# A Minibinder for an SRPBCC Domain: A Case Study in Substitutions

The target is an SRPBCC domain-containing protein from Alphaproteobacteria.

Target sequence: MTRRMQVDLSEPRDMVLVREFDAPRPLVWKCWSEPEHLAAWWGPDGMSNEVELDVRPGGVQVITMIAADGTRYPIRSVFLEVEVGRKLVGTLTVEDHPMEFHELFAAYAGGDSDGKMRLVMSVLFEDTEGGGTRVTVRQSFPAQSERDANMKMGAEQGWRESFVKLDRHLENLSA

Starting binder, 76 residues: PPFASFSNFDFKEIRKLNEEEIKAMLEKLEEMEKEVEKMLSDVDDDDEDEEEELENLLRYIRMYKALLEILLKRMQ

Every structure and every change in binding described here is computed by a prediction model, not measured in a laboratory.

## S5A and E52L

Scoring of S5A with E52L, in helices 1 and 4 of the binder, places this candidate above the starting design, and both substitutions are carried forward. S5 hydrogen-bonds to the target's Q157; A5 gives that up and only grazes the target's M153. E52 lies near the target's R160 without firm contact, and L52 finds no steady partner. These contacts do not explain the predicted gain, nor say which substitution matters.

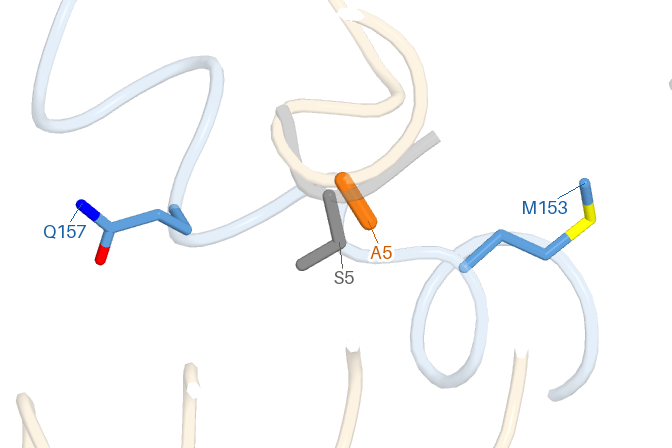
Close-up of S5A, with the target's M153 and Q157. Only one of the repeated predictions is pictured each time, with dashes for its possible hydrogen bonds; the description keeps to bonds found in a majority of the models.

## R59S

Relative to the best design so far, R59S in helix 4 seems to disfavor complex formation strongly, so R59 stays. The arginine lies along the target's K152 and G154. S59 replaces that packing with a side-chain hydrogen bond to the backbone of K152. With only one substitution made, the predicted loss belongs to this position, probably because serine is too short to cover the same surface.

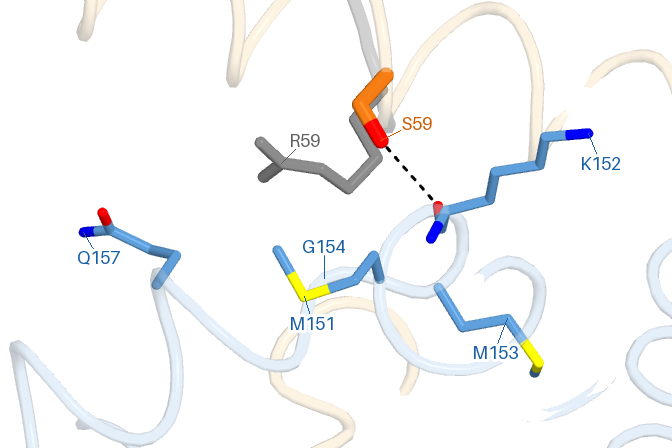
Close-up of R59S, with the target's M151, K152, M153, G154 and Q157.

## M63Y

With M63Y, also in helix 4, the binder likely ranks far below the best design so far, which stands unchanged. M63 nestles against the target's L104, Y108 and M153. The model cannot place Y63 reliably, so its contacts cannot be read. Tyrosine's bulky ring may be hard to fit where the flexible methionine sat, but that is only an inference.

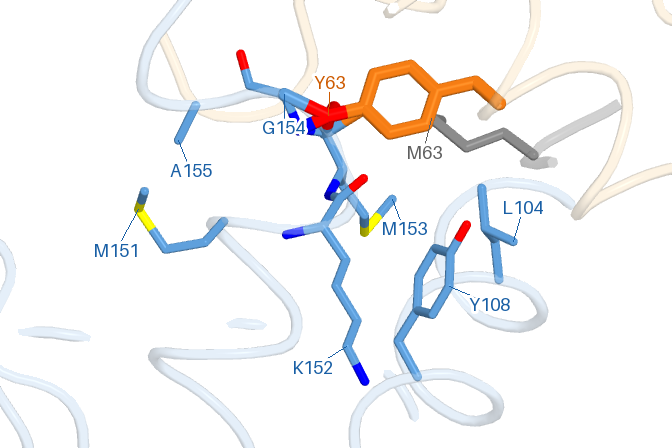
Close-up of M63Y, with the target's L104, Y108, M151, K152, M153, G154 and A155.

## P2L, F3S, S7Y and E55S

Binding to the target after P2L, F3S, S7Y and E55S: improved, tentatively, and all four are carried forward. In the binder's first loop, P2 touches the target's M117 and A155, whereas L2 reaches F101, M153 and A155. F3 gives up F101 and M117; S3 instead pairs backbone to backbone with G154 and rests on Q157. In helix 1, S7 meets only M47, while Y7 covers P44, M47, M65 and Y73. Position 55, in helix 4, has no steady contact either way. The larger Y7 plausibly helps by covering more nonpolar surface, though the substitutions are not separated.

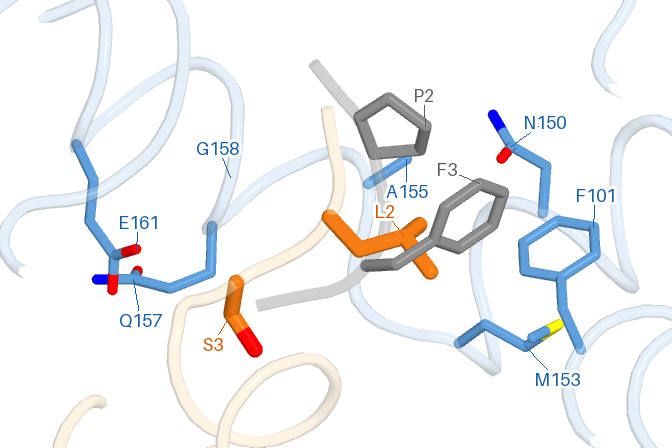
Close-up of P2L and F3S, the old binder laid onto the new pose, with the target's F101, N150, M153, A155, Q157, G158 and E161.

## E48D and R59D

Scoring of E48D with R59D, both in helix 4, places the candidate far below the best design so far, and neither is kept. D48 retains E48's salt bridge with the target's R4. D59, however, barely meets K152 and G154, where R59 packs. The pose also shifts, and the binder's P1 leaves the target's W42, G43 and W159. Aspartate's short side chain is a likely weakness at position 59, as serine's was, although this pair does not isolate it.

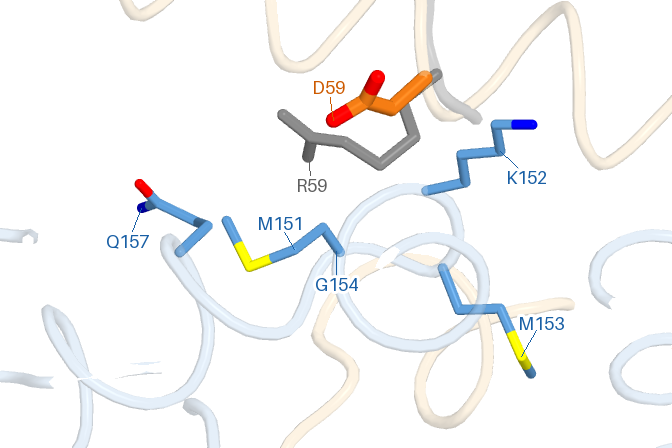
Close-up of R59D, with the target's M151, K152, M153, G154 and Q157.

## F6L, Y7V, N56H and A66V

Relative to the best design so far, F6L, Y7V, N56H and A66V together seem to disfavor complex formation, and the earlier residues remain. In helix 1, F6 contacts the target's Y73, F101, L104 and M153, but L6 keeps only F101. Y7 spans P44, M47, M65 and Y73; V7 keeps the first two. In helix 4, H56 still packs on Q157 as N56 does, and V66 gains contact with L104. The smaller side chains in helix 1 probably cover too little nonpolar surface here, but the four are not separated.

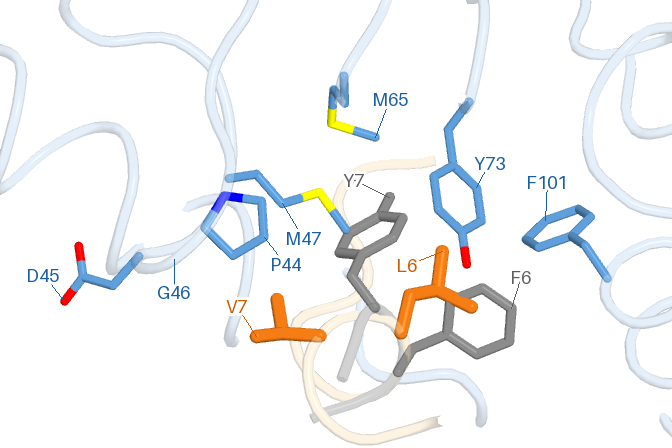
Close-up of F6L and Y7V, with the target's P44, D45, G46, M47, M65, Y73 and F101.

## P1G, V36T, M63A and R74K

With P1G, V36T, M63A and R74K, the binder likely ranks below the best design so far, which is retained. P1, in the first loop, sits against the target's W42, G43 and W159; G1 offers only a backbone hydrogen bond to W159. Position 36, in helix 3, touches nothing steadily. In helix 4, A63 exchanges M63's packing on L104, Y108 and M153 for a backbone hydrogen bond to Y108, while K74 keeps R74's salt bridge with E103. Loss of nonpolar contact at positions 1 and 63 may contribute, but the culprit is not isolated.

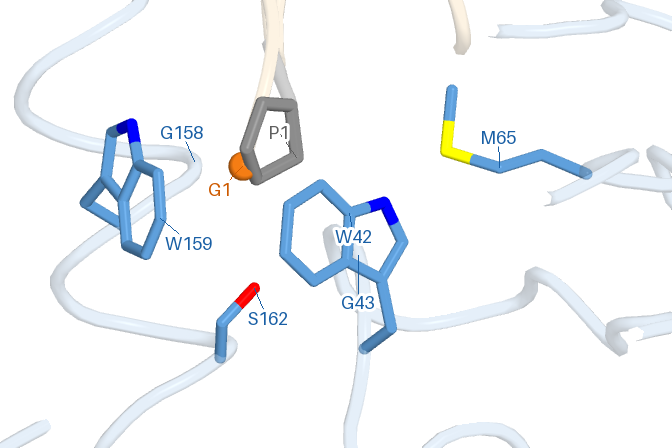
Close-up of P1G, with the target's W42, G43, M65, G158, W159 and S162.

## P1M, A4L, F11L and M63D

Binding to the target after P1M, A4L, F11L and M63D: reduced, tentatively, and by a wide margin, so none is adopted. M1 still meets the target's W42 and W159 but loses G43. In helix 1, A4 packs on P44 and hydrogen-bonds through its backbone to E161; L4 moves to Q157. L11, in helix 2, keeps F11's contact with E100 and adds P98. D63, in helix 4, bonds to Y108 but loses L104 and M153. A charged side chain probably suits that largely nonpolar spot poorly, though the other substitutions may share the blame.

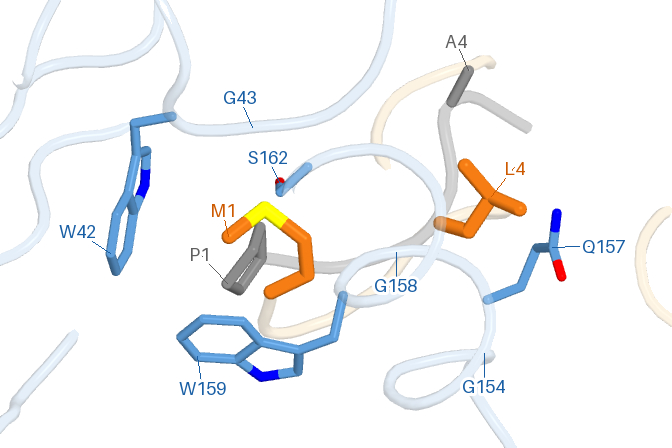
Close-up of P1M and A4L, with the target's W42, G43, G154, Q157, G158, W159 and S162.

## A4I, L52Q, R59T and R74N

Scoring of A4I, L52Q, R59T and R74N against the target places the candidate below the best design so far, and all four are dropped. I4, in helix 1, loses A4's contacts with the target's P44 and E161. In helix 4, Q52 gains hydrogen bonds to R4 and R160, but T59 barely meets K152 and G154, and N74 loses R74's salt bridge with E103. The pose shifts too. The new hydrogen bonds evidently do not offset the rest, perhaps because uncharged N74 cannot replace the charge pairing.

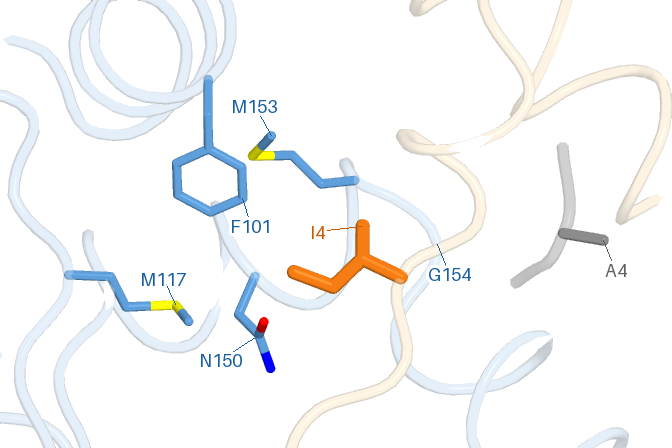
Close-up of A4I, the old binder laid onto the new pose, with the target's F101, M117, N150, M153 and G154.

## L71R

Relative to the best design so far, L71R in helix 4 seems to favor complex formation, and it is carried forward. L71 has no steady contact with the target, whereas R71 forms salt bridges with E100 and E103. This is a single substitution, so the predicted gain is its own. The likely reason is simple: a positive charge now faces two negative ones.

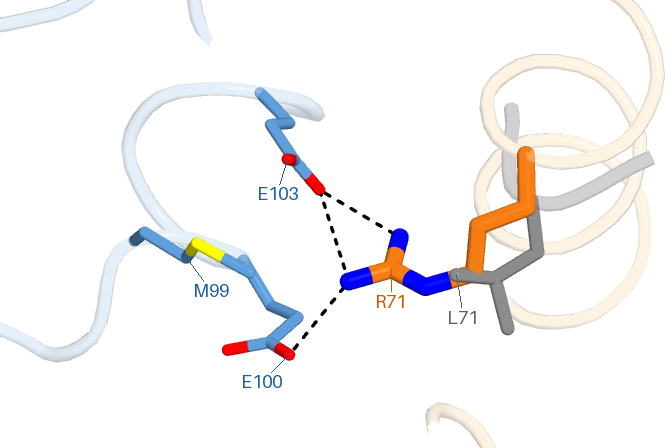
Close-up of L71R, with the target's M99, E100 and E103.

## F9R and I70N

With F9R and I70N, the binder likely ranks far below the best design so far, which is kept. F9, in a loop, has no steady contact, and R9 only brushes the target's Y73. In helix 4, I70 packs on E103, while N70 scarcely reaches it. The pose shifts, and P1 again leaves W42, G43 and W159. The shorter, polar N70 may pack less well, but the two substitutions are not separated.

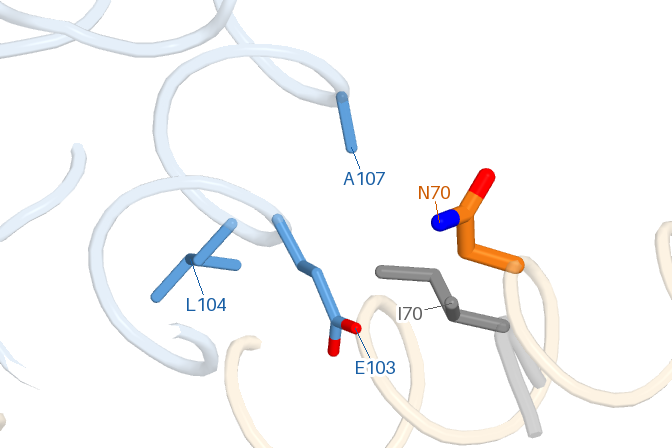
Close-up of I70N, with the target's E103, L104 and A107.

## S3R, F6N, M63W and L67R

Binding to the target after S3R, F6N, M63W and L67R: reduced, tentatively, and the four are set aside. R3, in the loop, loses S3's contacts with the target's G154 and Q157. N6, in helix 1, loses F6's packing on F101, L104 and M153. In helix 4, W63 finds F101, L104 and M153, and R67 adds a salt bridge to L67's packing on E100. Yet the whole pose differs. Polar N6 is probably ill suited to a nonpolar surface, but its share is unknown.

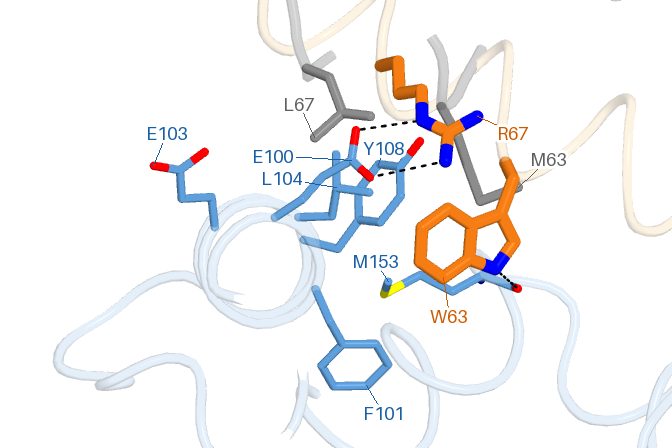
Close-up of M63W and L67R, with the target's E100, F101, E103, L104, Y108 and M153.

## F6V, F9I, M63A and R74K

Scoring of F6V, F9I, M63A and R74K against the target places the candidate above the best design so far, and all four are carried forward. V6 keeps F6's contacts with the target's F101, L104 and M153. Position 9 remains without steady contact. A63 retains only L104 of M63's partners, and K74 preserves the salt bridge with E103. Elsewhere, Y7 gains a hydrogen bond to H97. Most key contacts survive, but they do not show which substitution brings the predicted gain.

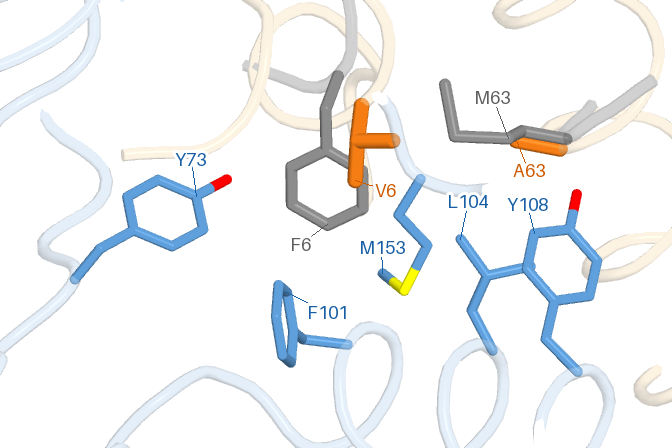
Close-up of F6V and M63A, with the target's Y73, F101, L104, Y108 and M153.

## L2S and R59Y

Relative to the best design so far, L2S with R59Y seems to disfavor complex formation, so L2 and R59 remain. In the first loop, L2 packs on the target's F101, N150, M153 and A155; S2 only grazes G158 and W159. In helix 4, Y59 still covers G154 and trades M153 for K152. The small, polar S2 is the likelier weakness, since it gives up the nonpolar contacts, but the pair leaves this open.

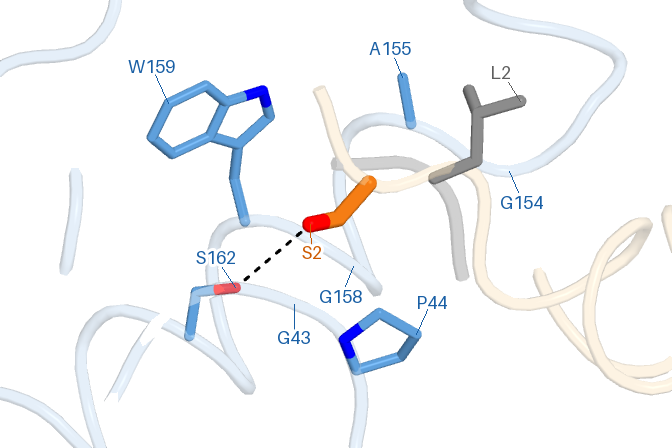
Close-up of L2S, with the target's G43, P44, G154, A155, G158, W159 and S162.

## A4L, K12Y, E48Y and L67A

With A4L, K12Y, E48Y and L67A, the binder likely ranks far below the best design so far, which stands. Beforehand, A4 packs on the target's P44, K12 lies near D69 and T71, and L67 packs on E100 and L104; E48 has no steady contact. None of the four new side chains is placed reliably, so the contacts cannot explain the large predicted drop.

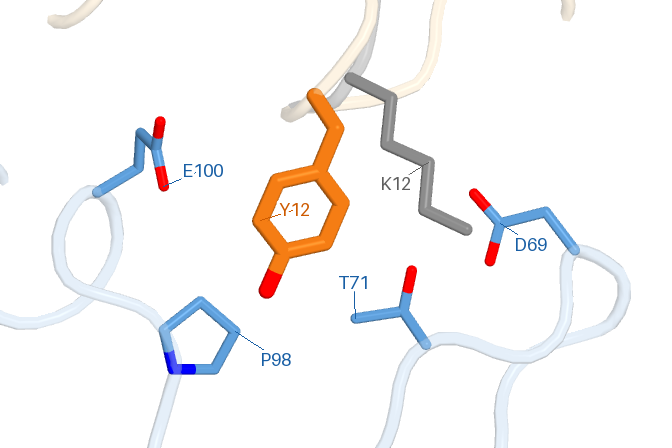
Close-up of K12Y, the variant laid onto the earlier design's pose, with the target's D69, T71, P98 and E100.

## P1E, A63L, A66V and I70D

Binding to the target after P1E, A63L, A66V and I70D: reduced, tentatively, and severely, so none is kept. E1 loses P1's packing on the target's W42, G43 and W159. In helix 4, L63 lands on T91, L119 and V120, V66 on V78 and T91, and D70 pairs with R76 instead of packing on E103. The binder has moved to a different pose. Loss of the nonpolar P1 contact may contribute, but no single cause can be assigned.

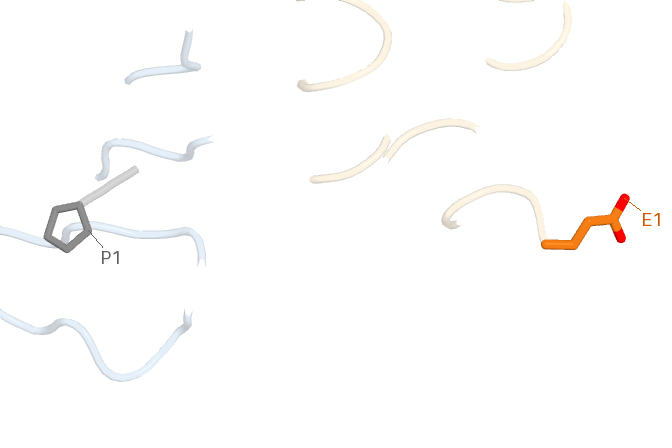
Close-up of P1E, the old binder laid onto the new pose.

## The best design overall

The candidate carrying F6V, F9I, M63A and R74K, on top of the earlier gains, remains the best overall and is predicted to rank far above the starting binder.

Final binder: PLSAAVYNIDFKEIRKLNEEEIKAMLEKLEEMEKEVEKMLSDVDDDDEDEELELSNLLRYIRAYKALLEIRLKKMQ

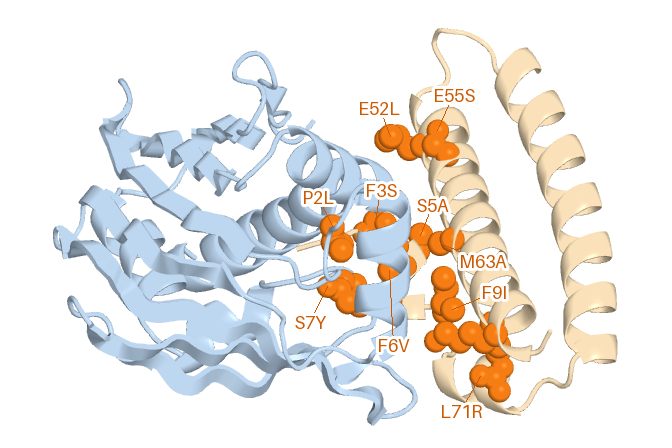
The whole final complex, target pale blue and binder pale orange, with the side chains that differ from the start as orange spheres.

## What this target wants from a binder

The predictions favor a compact, nonpolar first loop and helix 1. P1 belongs between the target's W42 and W159; glycine, methionine and glutamate all appear in weaker candidates, though never alone. L2 suits the surface around F101 and M153, S3 pairs with G154, and A4 is best left small. Position 6 wants a nonpolar side chain, with valine in the final design, and Y7 offers both packing and a hydrogen bond to H97.

Helix 4 needs two kinds of chemistry. Positive charges at 71 and 74 answer the target's E100 and E103; R71 has the clearest support, and either arginine or lysine keeps the bridge at 74. R59 should stay long: serine alone is predicted to be very costly, and aspartate and threonine appear only in weaker candidates. L67 and I70 favor nonpolar packing, though their replacements were never tested alone. Position 63 depends on its surroundings: alanine appears in both a weaker and a stronger candidate, while tyrosine alone fares badly. Above all, the predictions advise against trading nonpolar contacts for short polar side chains, even when a new hydrogen bond appears.